A helical minibinder against the ribosomal processing cysteine protease Prp

The starting design was a 94-residue minibinder whose three helices lay against a mostly helical face of Prp, a ribosomal processing cysteine protease from Eubacteriales. Every structure and binding outcome described here was computed, not measured.

Starting design: GSSSLSLEIVKELLKEFAKIVKEGAKKARERLEAGEIDEETAIYEALENGARAMLRLIRRLEEELEKTDDEEVRKQLEALIEALSLFAKAIQRF

Target: MIKINIGKDSAGTIRTFVVKGHAGFAEEGSDIVCSAISAIAYTAVGAIEELIGLKGFFKQKNGFMSCKLDMELSPEKRHDANVIMATAEIGFKQIEFAYPDYVKVLDEEV

Predicted complex (target, then binder):
Amino acid sequence: MIKINIGKDSAGTIRTFVVKGHAGFAEEGSDIVCSAISAIAYTAVGAIEELIGLKGFFKQKNGFMSCKLDMELSPEKRHDANVIMATAEIGFKQIEFAYPDYVKVLDEEV
Amino acid sequence: GSSSLSLEIVKELLKEFAKIVKEGAKKARERLEAGEIDEETAIYEALENGARAMLRLIRRLEEELEKTDDEEVRKQLEALIEALSLFAKAIQRF
Repeated sequence: MIKINIGKDSAGTIRTFVVKGHAGFAEEGSDIVCSAISAIAYTAVGAIEELIGLKGFFKQKNGFMSCKLDMELSPEKRHDANVIMATAEIGFKQIEFAYPDYVKVLDEEV
Repeated sequence: GSSSLSLEIVKELLKEFAKIVKEGAKKARERLEAGEIDEETAIYEALENGARAMLRLIRRLEEELEKTDDEEVRKQLEALIEALSLFAKAIQRF
């Protein structure tokens, strides 16, 4: 099971996503469901790095991804980052819908 | 085995994908800085470039699908193609 935790503040603004686990869709090693999640994450991260101008907010290792935007941002940059993060959330939920036995998307308050 | 080789090809294609996505976002930033587009447009262009890169990735995966008769590899490639197609469609609705 892969668990994707979407961290939202009190206004509903997405500040984090954290991906943990393995889907078990295929044999040992990288799982194709993990590959789909990675593609979605890389799309969001690339846009945030270049358009918001952030570094060091994304970490990845086997069975783990973390995107954390806890830093202070201008209201405009926070809004722009949220558009990008909301797009990633849509993608993660589409994977959950397609592979519900392998992926769970969870909301949490941060 | 052939399963391992094909999954290694997928990892390499994802590395290329990540690079293309970042370069497209960089190009959107350059247009923003040049005053050619506003911030909202730059975000849309970066995300749409990601969708186009995803369509290229899908075509590459379809080529790999045609090259293999290994059922495990085919199952995995078909699932990845479907998942990426869903996300690319979601971006195009912006």

In the binder's first helix, Leu14, Phe17, Ala18 and Val21 followed the target helix from Ser35 to Thr43, while Lys22, Lys26 and Arg29 faced target Glu49 and Glu50. The second helix set Ile43 against target Leu51, Asp80 and Ile84, and Leu47 against target Thr87. The third placed Leu80 on target Ile32, Ser35 and Ala36, and Phe87 among target Ile40, Thr43, Thr87 and Gly91. Each step mutated the best binder so far, called the template, and was compared with it.

Step 1 combined Phe17Ala and Ala90Leu, and the variant was predicted to bind far worse than the template. Binder Phe17 had rested on target Ala39 and Tyr42, while Ala90 had only grazed target Ile90 and Gln94. The variant could not be placed reliably. Removing the ring may have left a hollow, or the leucine may have lacked room, but the two effects could not be separated.

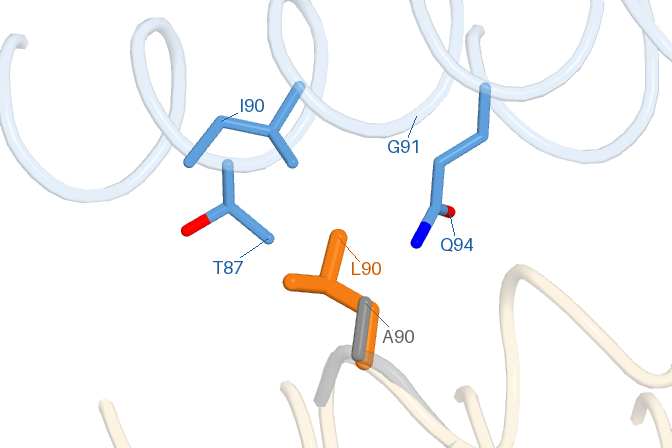
Ala90Leu near target Thr87, Ile90, Gly91 and Gln94, with the old side chain gray, the new one orange and the target residues blue. Only one of the repeated predictions is pictured each time, with dashes for its possible hydrogen bonds; the text goes by what most predictions agree on, which may be fewer bonds.

When Lys26Glu was modeled in step 2, the complex was strongly destabilized. The binder's lysine had lain against target Glu50, and the glutamate stayed there, bringing like charges together. Repulsion was the likely cause. Binder Phe87 also lost touch with target Thr43, and although binder Lys22 was no longer close to the like-charged target Lys55, this did not make up the loss.

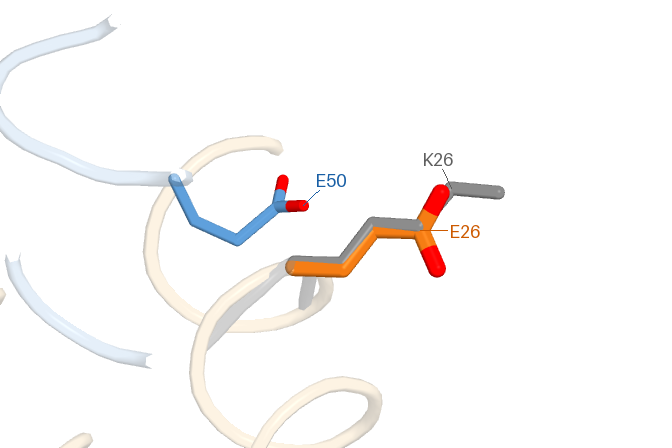
Lys26Glu beside target Glu50.

In step 3, Ile43Phe appeared to compromise predicted binding severely. The binder's isoleucine had fitted among target Leu51, Asp80 and Ile84, and with phenylalanine no dependable arrangement of the complex emerged. A rigid aromatic ring was probably more than this space could hold.

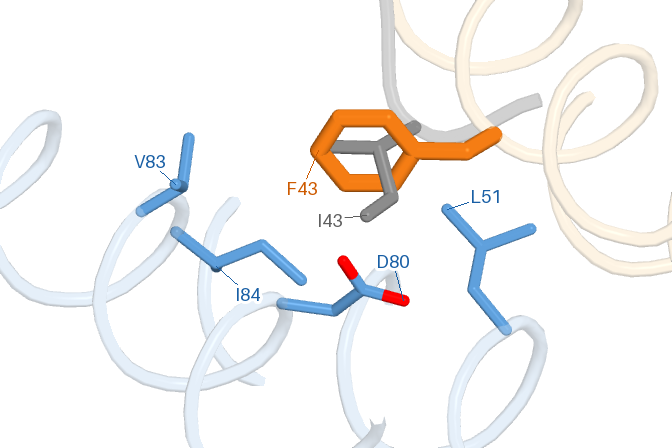
Ile43Phe with target Leu51, Asp80, Val83 and Ile84.

Step 4 paired Leu7Met with Lys26Arg, which together were beneficial for predicted binding. Binder Leu7 had only brushed target Ile32, whereas the longer, flexible methionine settled against both Ser30 and Ile32. Binder Arg26 kept the contact with target Glu50 and the positive charge that suits it, and binder Lys22 no longer sat near target Lys55. The added packing was a plausible source of the gain, though neither mutation was tested alone. Both were carried forward in the new template.

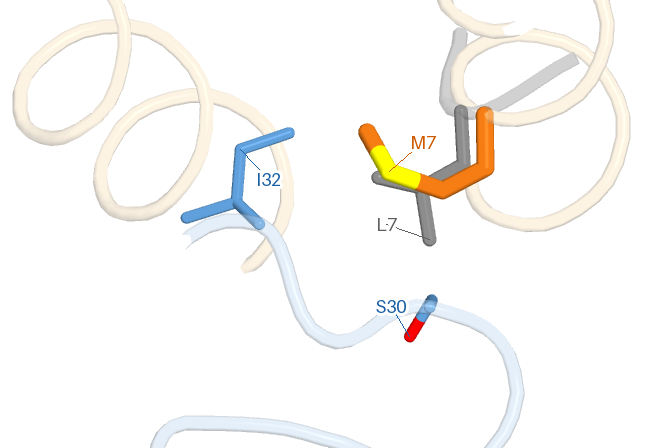
Leu7Met beside target Ser30 and Ile32.

Relative to that template, the Gln76Arg variant of step 5 was expected to bind much worse. The binder's glutamine had touched target Ala26 and Ile32, and arginine kept only Ile32. Farther away, binder Phe17 came off target Tyr42 and binder Phe87 off target Thr43. This suggested that fitting a long, charged side chain beside the target loop shifted the binder as a whole.

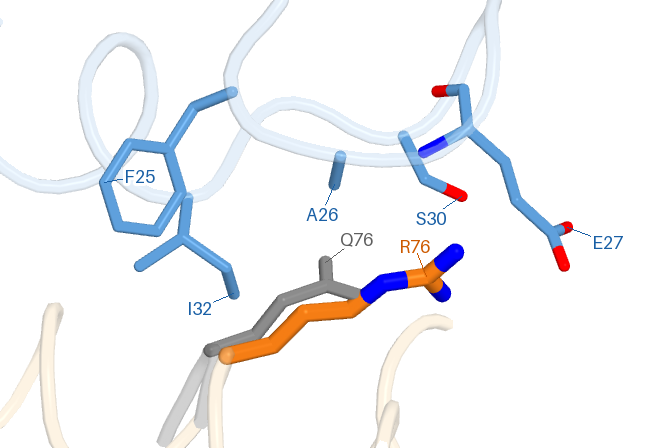
Gln76Arg near target Phe25, Ala26, Glu27, Ser30 and Ile32.

Modeling Leu47Arg in step 6 greatly destabilized the complex. Binder Leu47 had leaned on target Thr87, but the variant's position was too uncertain to assign contacts to the arginine. Burying a large, charged group in a mostly nonpolar area is costly, which may explain the result.

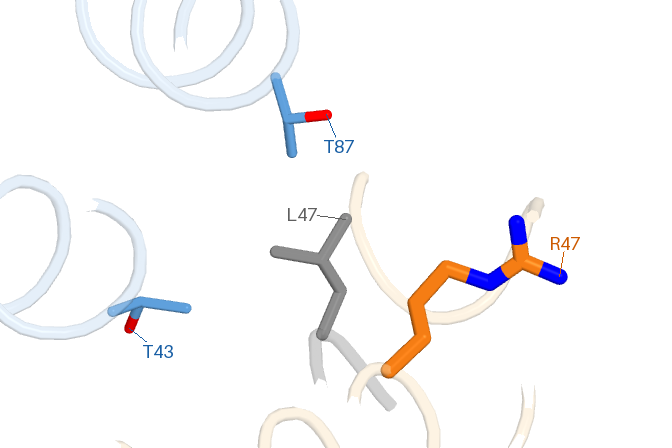
Leu47Arg, with the variant laid onto the template's pose, near target Thr43 and Thr87.

Step 7 introduced Leu47Phe and Ala79Lys, which appeared to weaken computed binding sharply. In the template, Leu47 met target Thr87, and Ala79 lay against target Phe25 and Tyr99, with a backbone hydrogen bond to the tyrosine. The variant found no convincing seat on the target. Both mutations added bulk at existing contacts, so either could have crowded the interface.

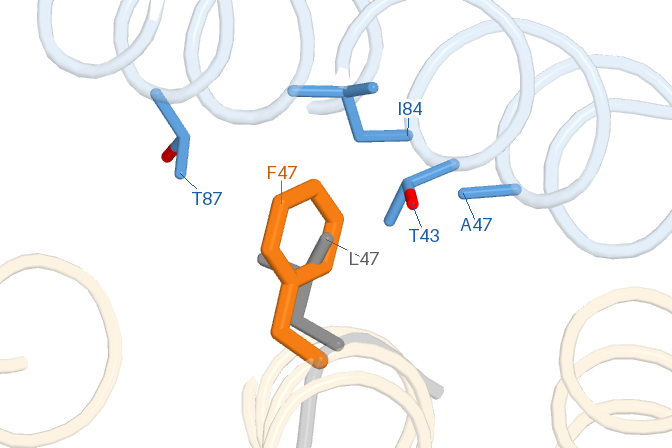
Leu47Phe with target Thr43, Ala47, Ile84 and Thr87.

In step 8, Lys22Ser with Glu39Gln was detrimental to predicted binding. Binder Lys22 had formed a salt bridge with target Glu49 and lain against Glu50, whereas serine lost the bridge and hardly reached Glu50. Binder Glu39 had been near the like charges of target Glu76 and Asp80, and glutamine instead hydrogen-bonded to the backbone of target Leu51. Binder Ala42 also gained that leucine, while Phe87 lost target Thr43. The missing salt bridge may have outweighed any relief of repulsion, although the serine was never tested alone.

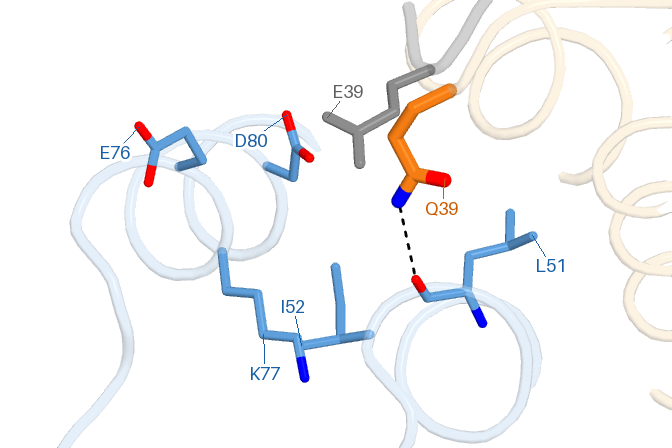
Glu39Gln near target Leu51, Ile52, Glu76, Lys77 and Asp80.

The Phe87Ile variant of step 9 was predicted to bind about as well as the template. The binder's ring had reached target Ile40, Thr43, Thr87 and Gly91. Isoleucine kept Ile40 and traded the others for target Ala36 and Ile95, while binder Ala79 stopped packing against target Tyr99. One set of nonpolar contacts seemed to stand in for another, so an aromatic ring was apparently not essential. The template kept Phe87.

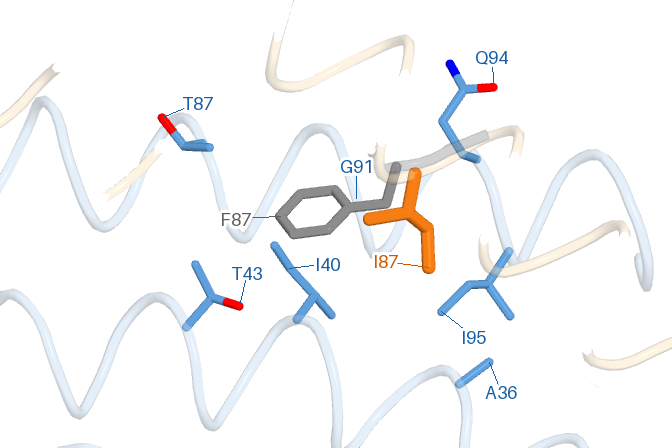
Phe87Ile among target Ala36, Ile40, Thr43, Thr87, Gly91, Gln94 and Ile95.

When Phe17His was modeled in step 10, the complex became far less stable. The binder's phenylalanine had covered target Ala39 and Tyr42. Histidine stayed on Ala39 and hydrogen-bonded to its backbone and to target Thr43, but gave up Tyr42. Binder Ala46 and Leu84 gained target Leu51 and Ala36, respectively, and binder Phe87 lost target Thr43. The new hydrogen bonds probably did not repay the cost of taking a polar ring out of water and losing the aromatic packing.

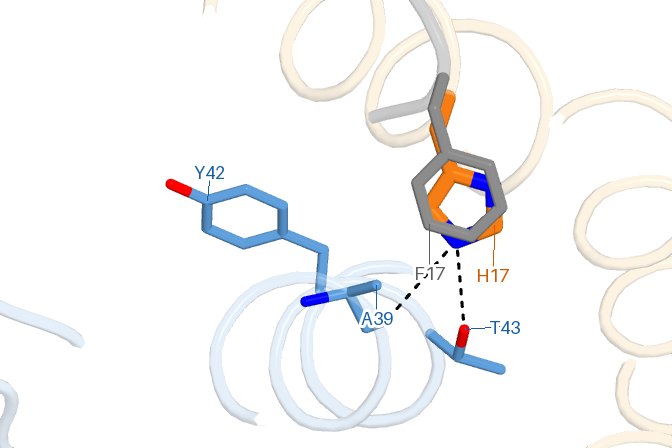
Phe17His beside target Ala39, Tyr42 and Thr43.

In step 11, Lys75Ile appeared to compromise modeled binding. The binder's lysine had lain against target Phe25, while isoleucine made no lasting contact with the target. Lysine's long carbon chain can lie along an aromatic ring, and the shorter, branched replacement presumably lacked the reach despite being more hydrophobic.

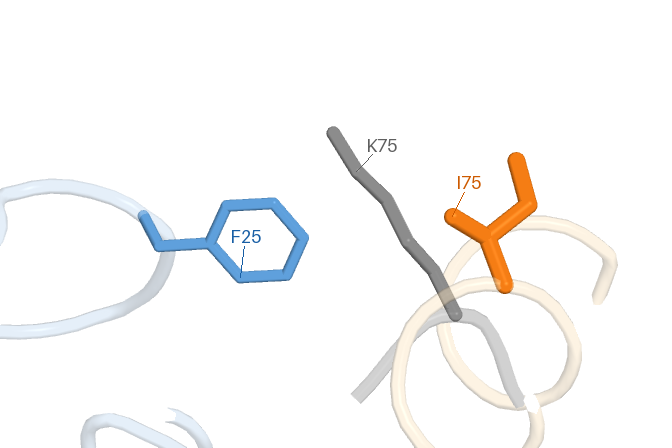
Lys75Ile near target Phe25.

Step 12 combined Ala83Gly and Phe87Leu, a pair that was highly detrimental to predicted binding. Binder Ala83 had only skimmed target Ala36 and Ile95, and Phe87 had filled the patch around target Ile40 and Gly91. No trustworthy placement of the variant was obtained. Glycine may have loosened the third helix, a reading encouraged by the earlier tolerance of isoleucine at binder position 87. Leucine has a different shape, however, and could also have contributed.

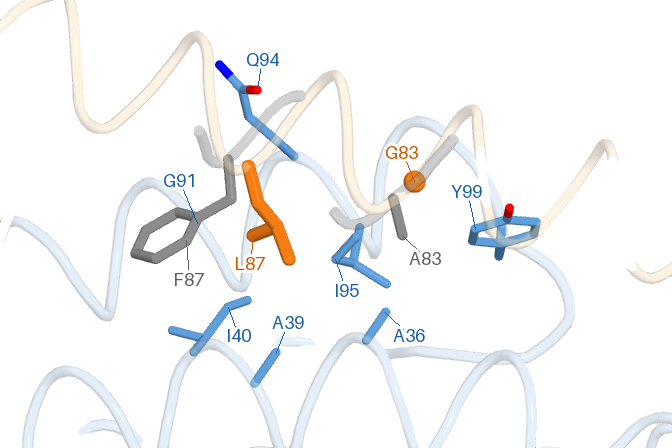
Phe87Leu and Ala83Gly with target Ala36, Ala39, Ile40, Gly91, Gln94, Ile95 and Tyr99.

Relative to the template, the Ile43Val variant of step 13 was predicted to bind better. Though smaller by a carbon, valine kept the isoleucine's contacts with target Leu51, Asp80 and Ile84 and added target Val83. Binder Arg29 gained a hydrogen bond to the backbone of target Glu50, while binder Lys22 and Ala79 stopped packing against target Glu50 and Tyr99, respectively. Taken with the phenylalanine result, this suggested a tight site where a compact side chain lets the helices settle closer. Val43 joined Met7 and Arg26 in the template.

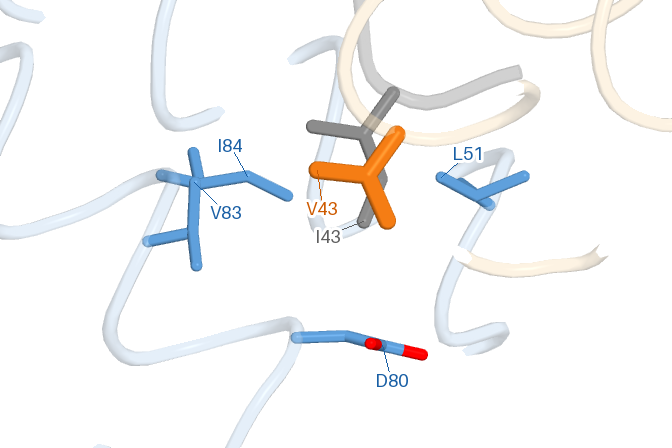
Ile43Val with target Leu51, Asp80, Val83 and Ile84.

When Leu14Met and Glu39Ser were modeled in step 14, the stability of the complex was essentially unaffected. Binder Leu14 had sat on target Ser35 and Ala39, and methionine shifted to Ser38, Ala39 and Tyr42. In this template, Glu39 pressed against the acidic target Glu76 and Asp80 but also formed a salt bridge with target Lys77. Serine exchanged these for hydrogen bonds to both acids. Binder Lys22, Ala42 and Lys75 gained packing, and Arg29 lost its backbone hydrogen bond to the target. Gains and losses seemed to cancel, and neither mutation was kept.

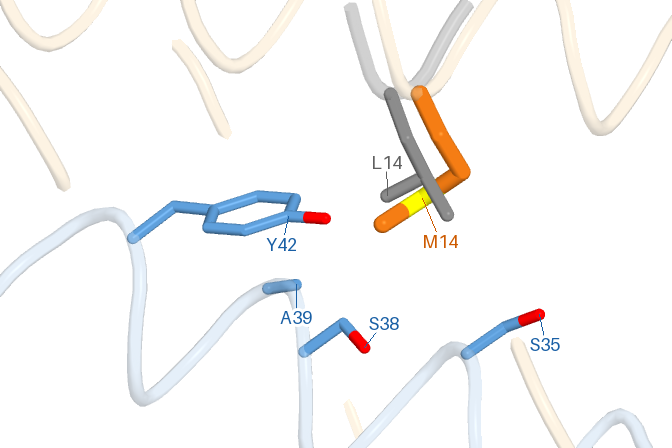
Leu14Met beside target Ser35, Ser38, Ala39 and Tyr42.

In step 15, Leu14Phe appeared to damage predicted binding badly. Where the binder's leucine had rested on target Ser35 and Ala39, phenylalanine left the complex without a well-defined arrangement. Those small residues lie close to the target's helical backbone, which may offer little give to a broad, stiff ring.

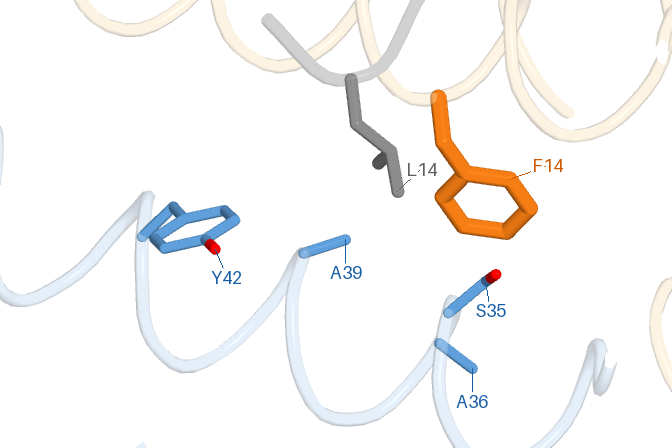
Leu14Phe near target Ser35, Ala36, Ala39 and Tyr42.

Phe87Asp, in step 16, was strongly detrimental to computed binding. Aspartate retained target Ile40 but lost the ring's contacts with target Thr43, Thr87 and Gly91, along with a backbone hydrogen bond to target Gln94. Binder Ile91 also left target Thr87, although binder Lys22 and Ala79 regained their earlier packing. A short, charged side chain probably both underfilled this largely nonpolar patch and paid a price for being buried in it.

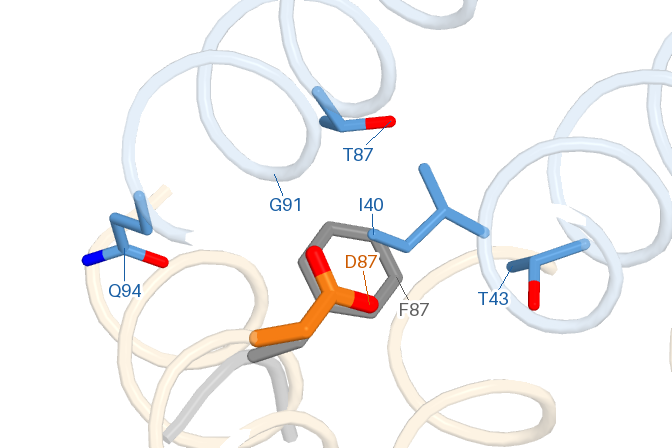
Phe87Asp among target Ile40, Thr43, Thr87, Gly91 and Gln94.

With Glu39Asn in step 17, the binder was expected to bind much as the template did. Asparagine hydrogen-bonded to target Asp80, removing the glutamate's like-charge pairing with target Glu76 and Asp80 but also its salt bridge to target Lys77. As with serine, a neutral side chain seemed to give up about as much as it gained among these mixed charges. Glu39 stayed in the template.

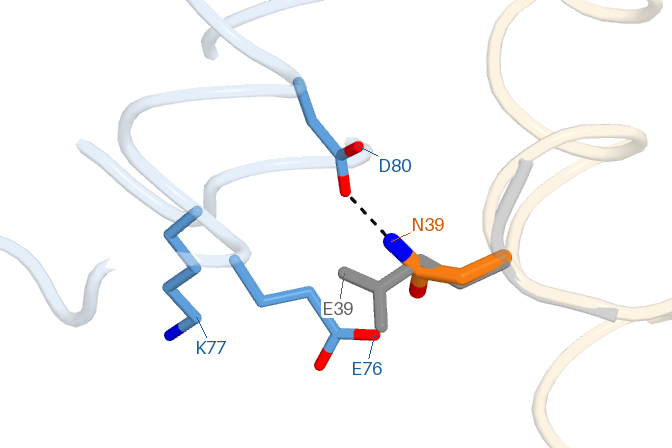
Glu39Asn beside target Glu76, Lys77 and Asp80.

Modeling Leu14Pro in step 18 left the complex heavily destabilized. Proline touched target Ser38 and Tyr42 in place of the leucine's Ser35 and Ala39. Binder Phe17, Met54 and Leu80 lost target Tyr42, Ala39 and Ser35, respectively. The gains, which included a backbone hydrogen bond between binder Val10 and target Ser35, did not compensate. Proline interrupts helical hydrogen bonding, so it probably distorted the first helix and the packing around it.

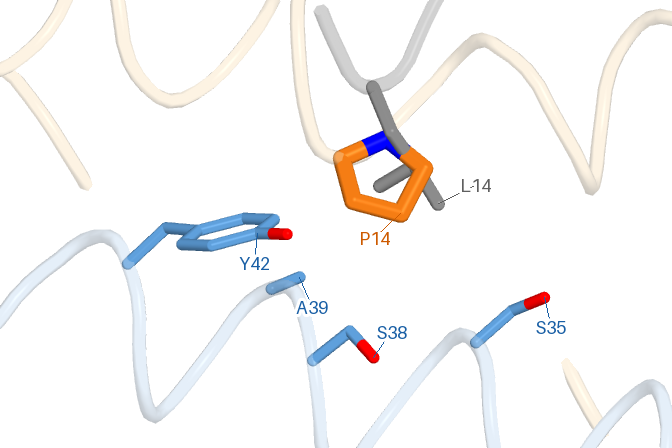
Leu14Pro with target Ser35, Ser38, Ala39 and Tyr42.

Step 19 paired Leu80Gln with Phe87Tyr, which appeared to reduce predicted binding greatly. Binder Leu80 had covered target Ile32, Ser35 and Ala36, and glutamine held only Ile32. Tyrosine kept target Ile40 and Gly91 but lost Thr43, Thr87 and the hydrogen bond to Gln94. Binder Phe17 and Glu39 also stopped packing against target Tyr42 and Asp80, respectively. Each mutation brought a polar group into a mostly nonpolar contact, and either or both may have been responsible.

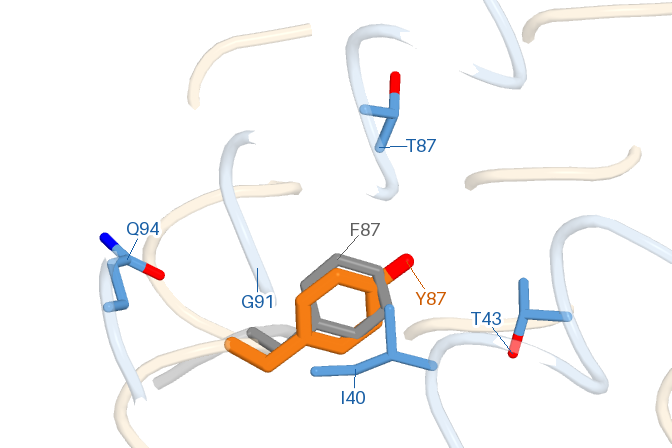
Phe87Tyr among target Ile40, Thr43, Thr87, Gly91 and Gln94.

The best design overall was the template from step 13, carrying Leu7Met, Lys26Arg and Ile43Val. It was predicted to bind far better than the starting design, and its interface was modeled with confidence.

Final design: GSSSLSMEIVKELLKEFAKIVKEGARKARERLEAGEIDEETAVYEALENGARAMLRLIRRLEEELEKTDDEEVRKQLEALIEALSLFAKAIQRF

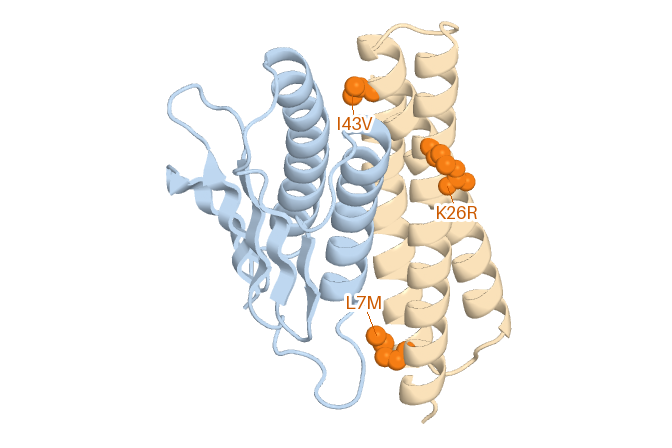
The final complex, with the target pale blue, the binder pale orange and the side chains that differ from the start as orange spheres.

Against this target, the predictions favored a closely fitted nonpolar center built from binder positions 14, 17, 43, 47, 80 and 87. Position 17 did best with phenylalanine against target Ala39 and Tyr42, and position 43 with a compact valine between target Leu51 and Ile84. Position 87 accepted phenylalanine or isoleucine, and position 14 took leucine or, in a paired mutation, methionine. Leucine remained the preference at 47 and 80, though 80 was changed only in a pair.

At the binder's rim, the predictions favored positive side chains at 22, 26 and 29 facing target Glu49 and Glu50, along with lysine at 75 and glutamine at 76. Methionine at 7 was favored in combination with arginine at 26, and position 39 tolerated a small polar residue. They disfavored aromatic bulk at 14 or 43, proline at 14, arginine at 47 or 76, an acid at 26 or 87, and trading the nonpolar packing at 17 for hydrogen bonds.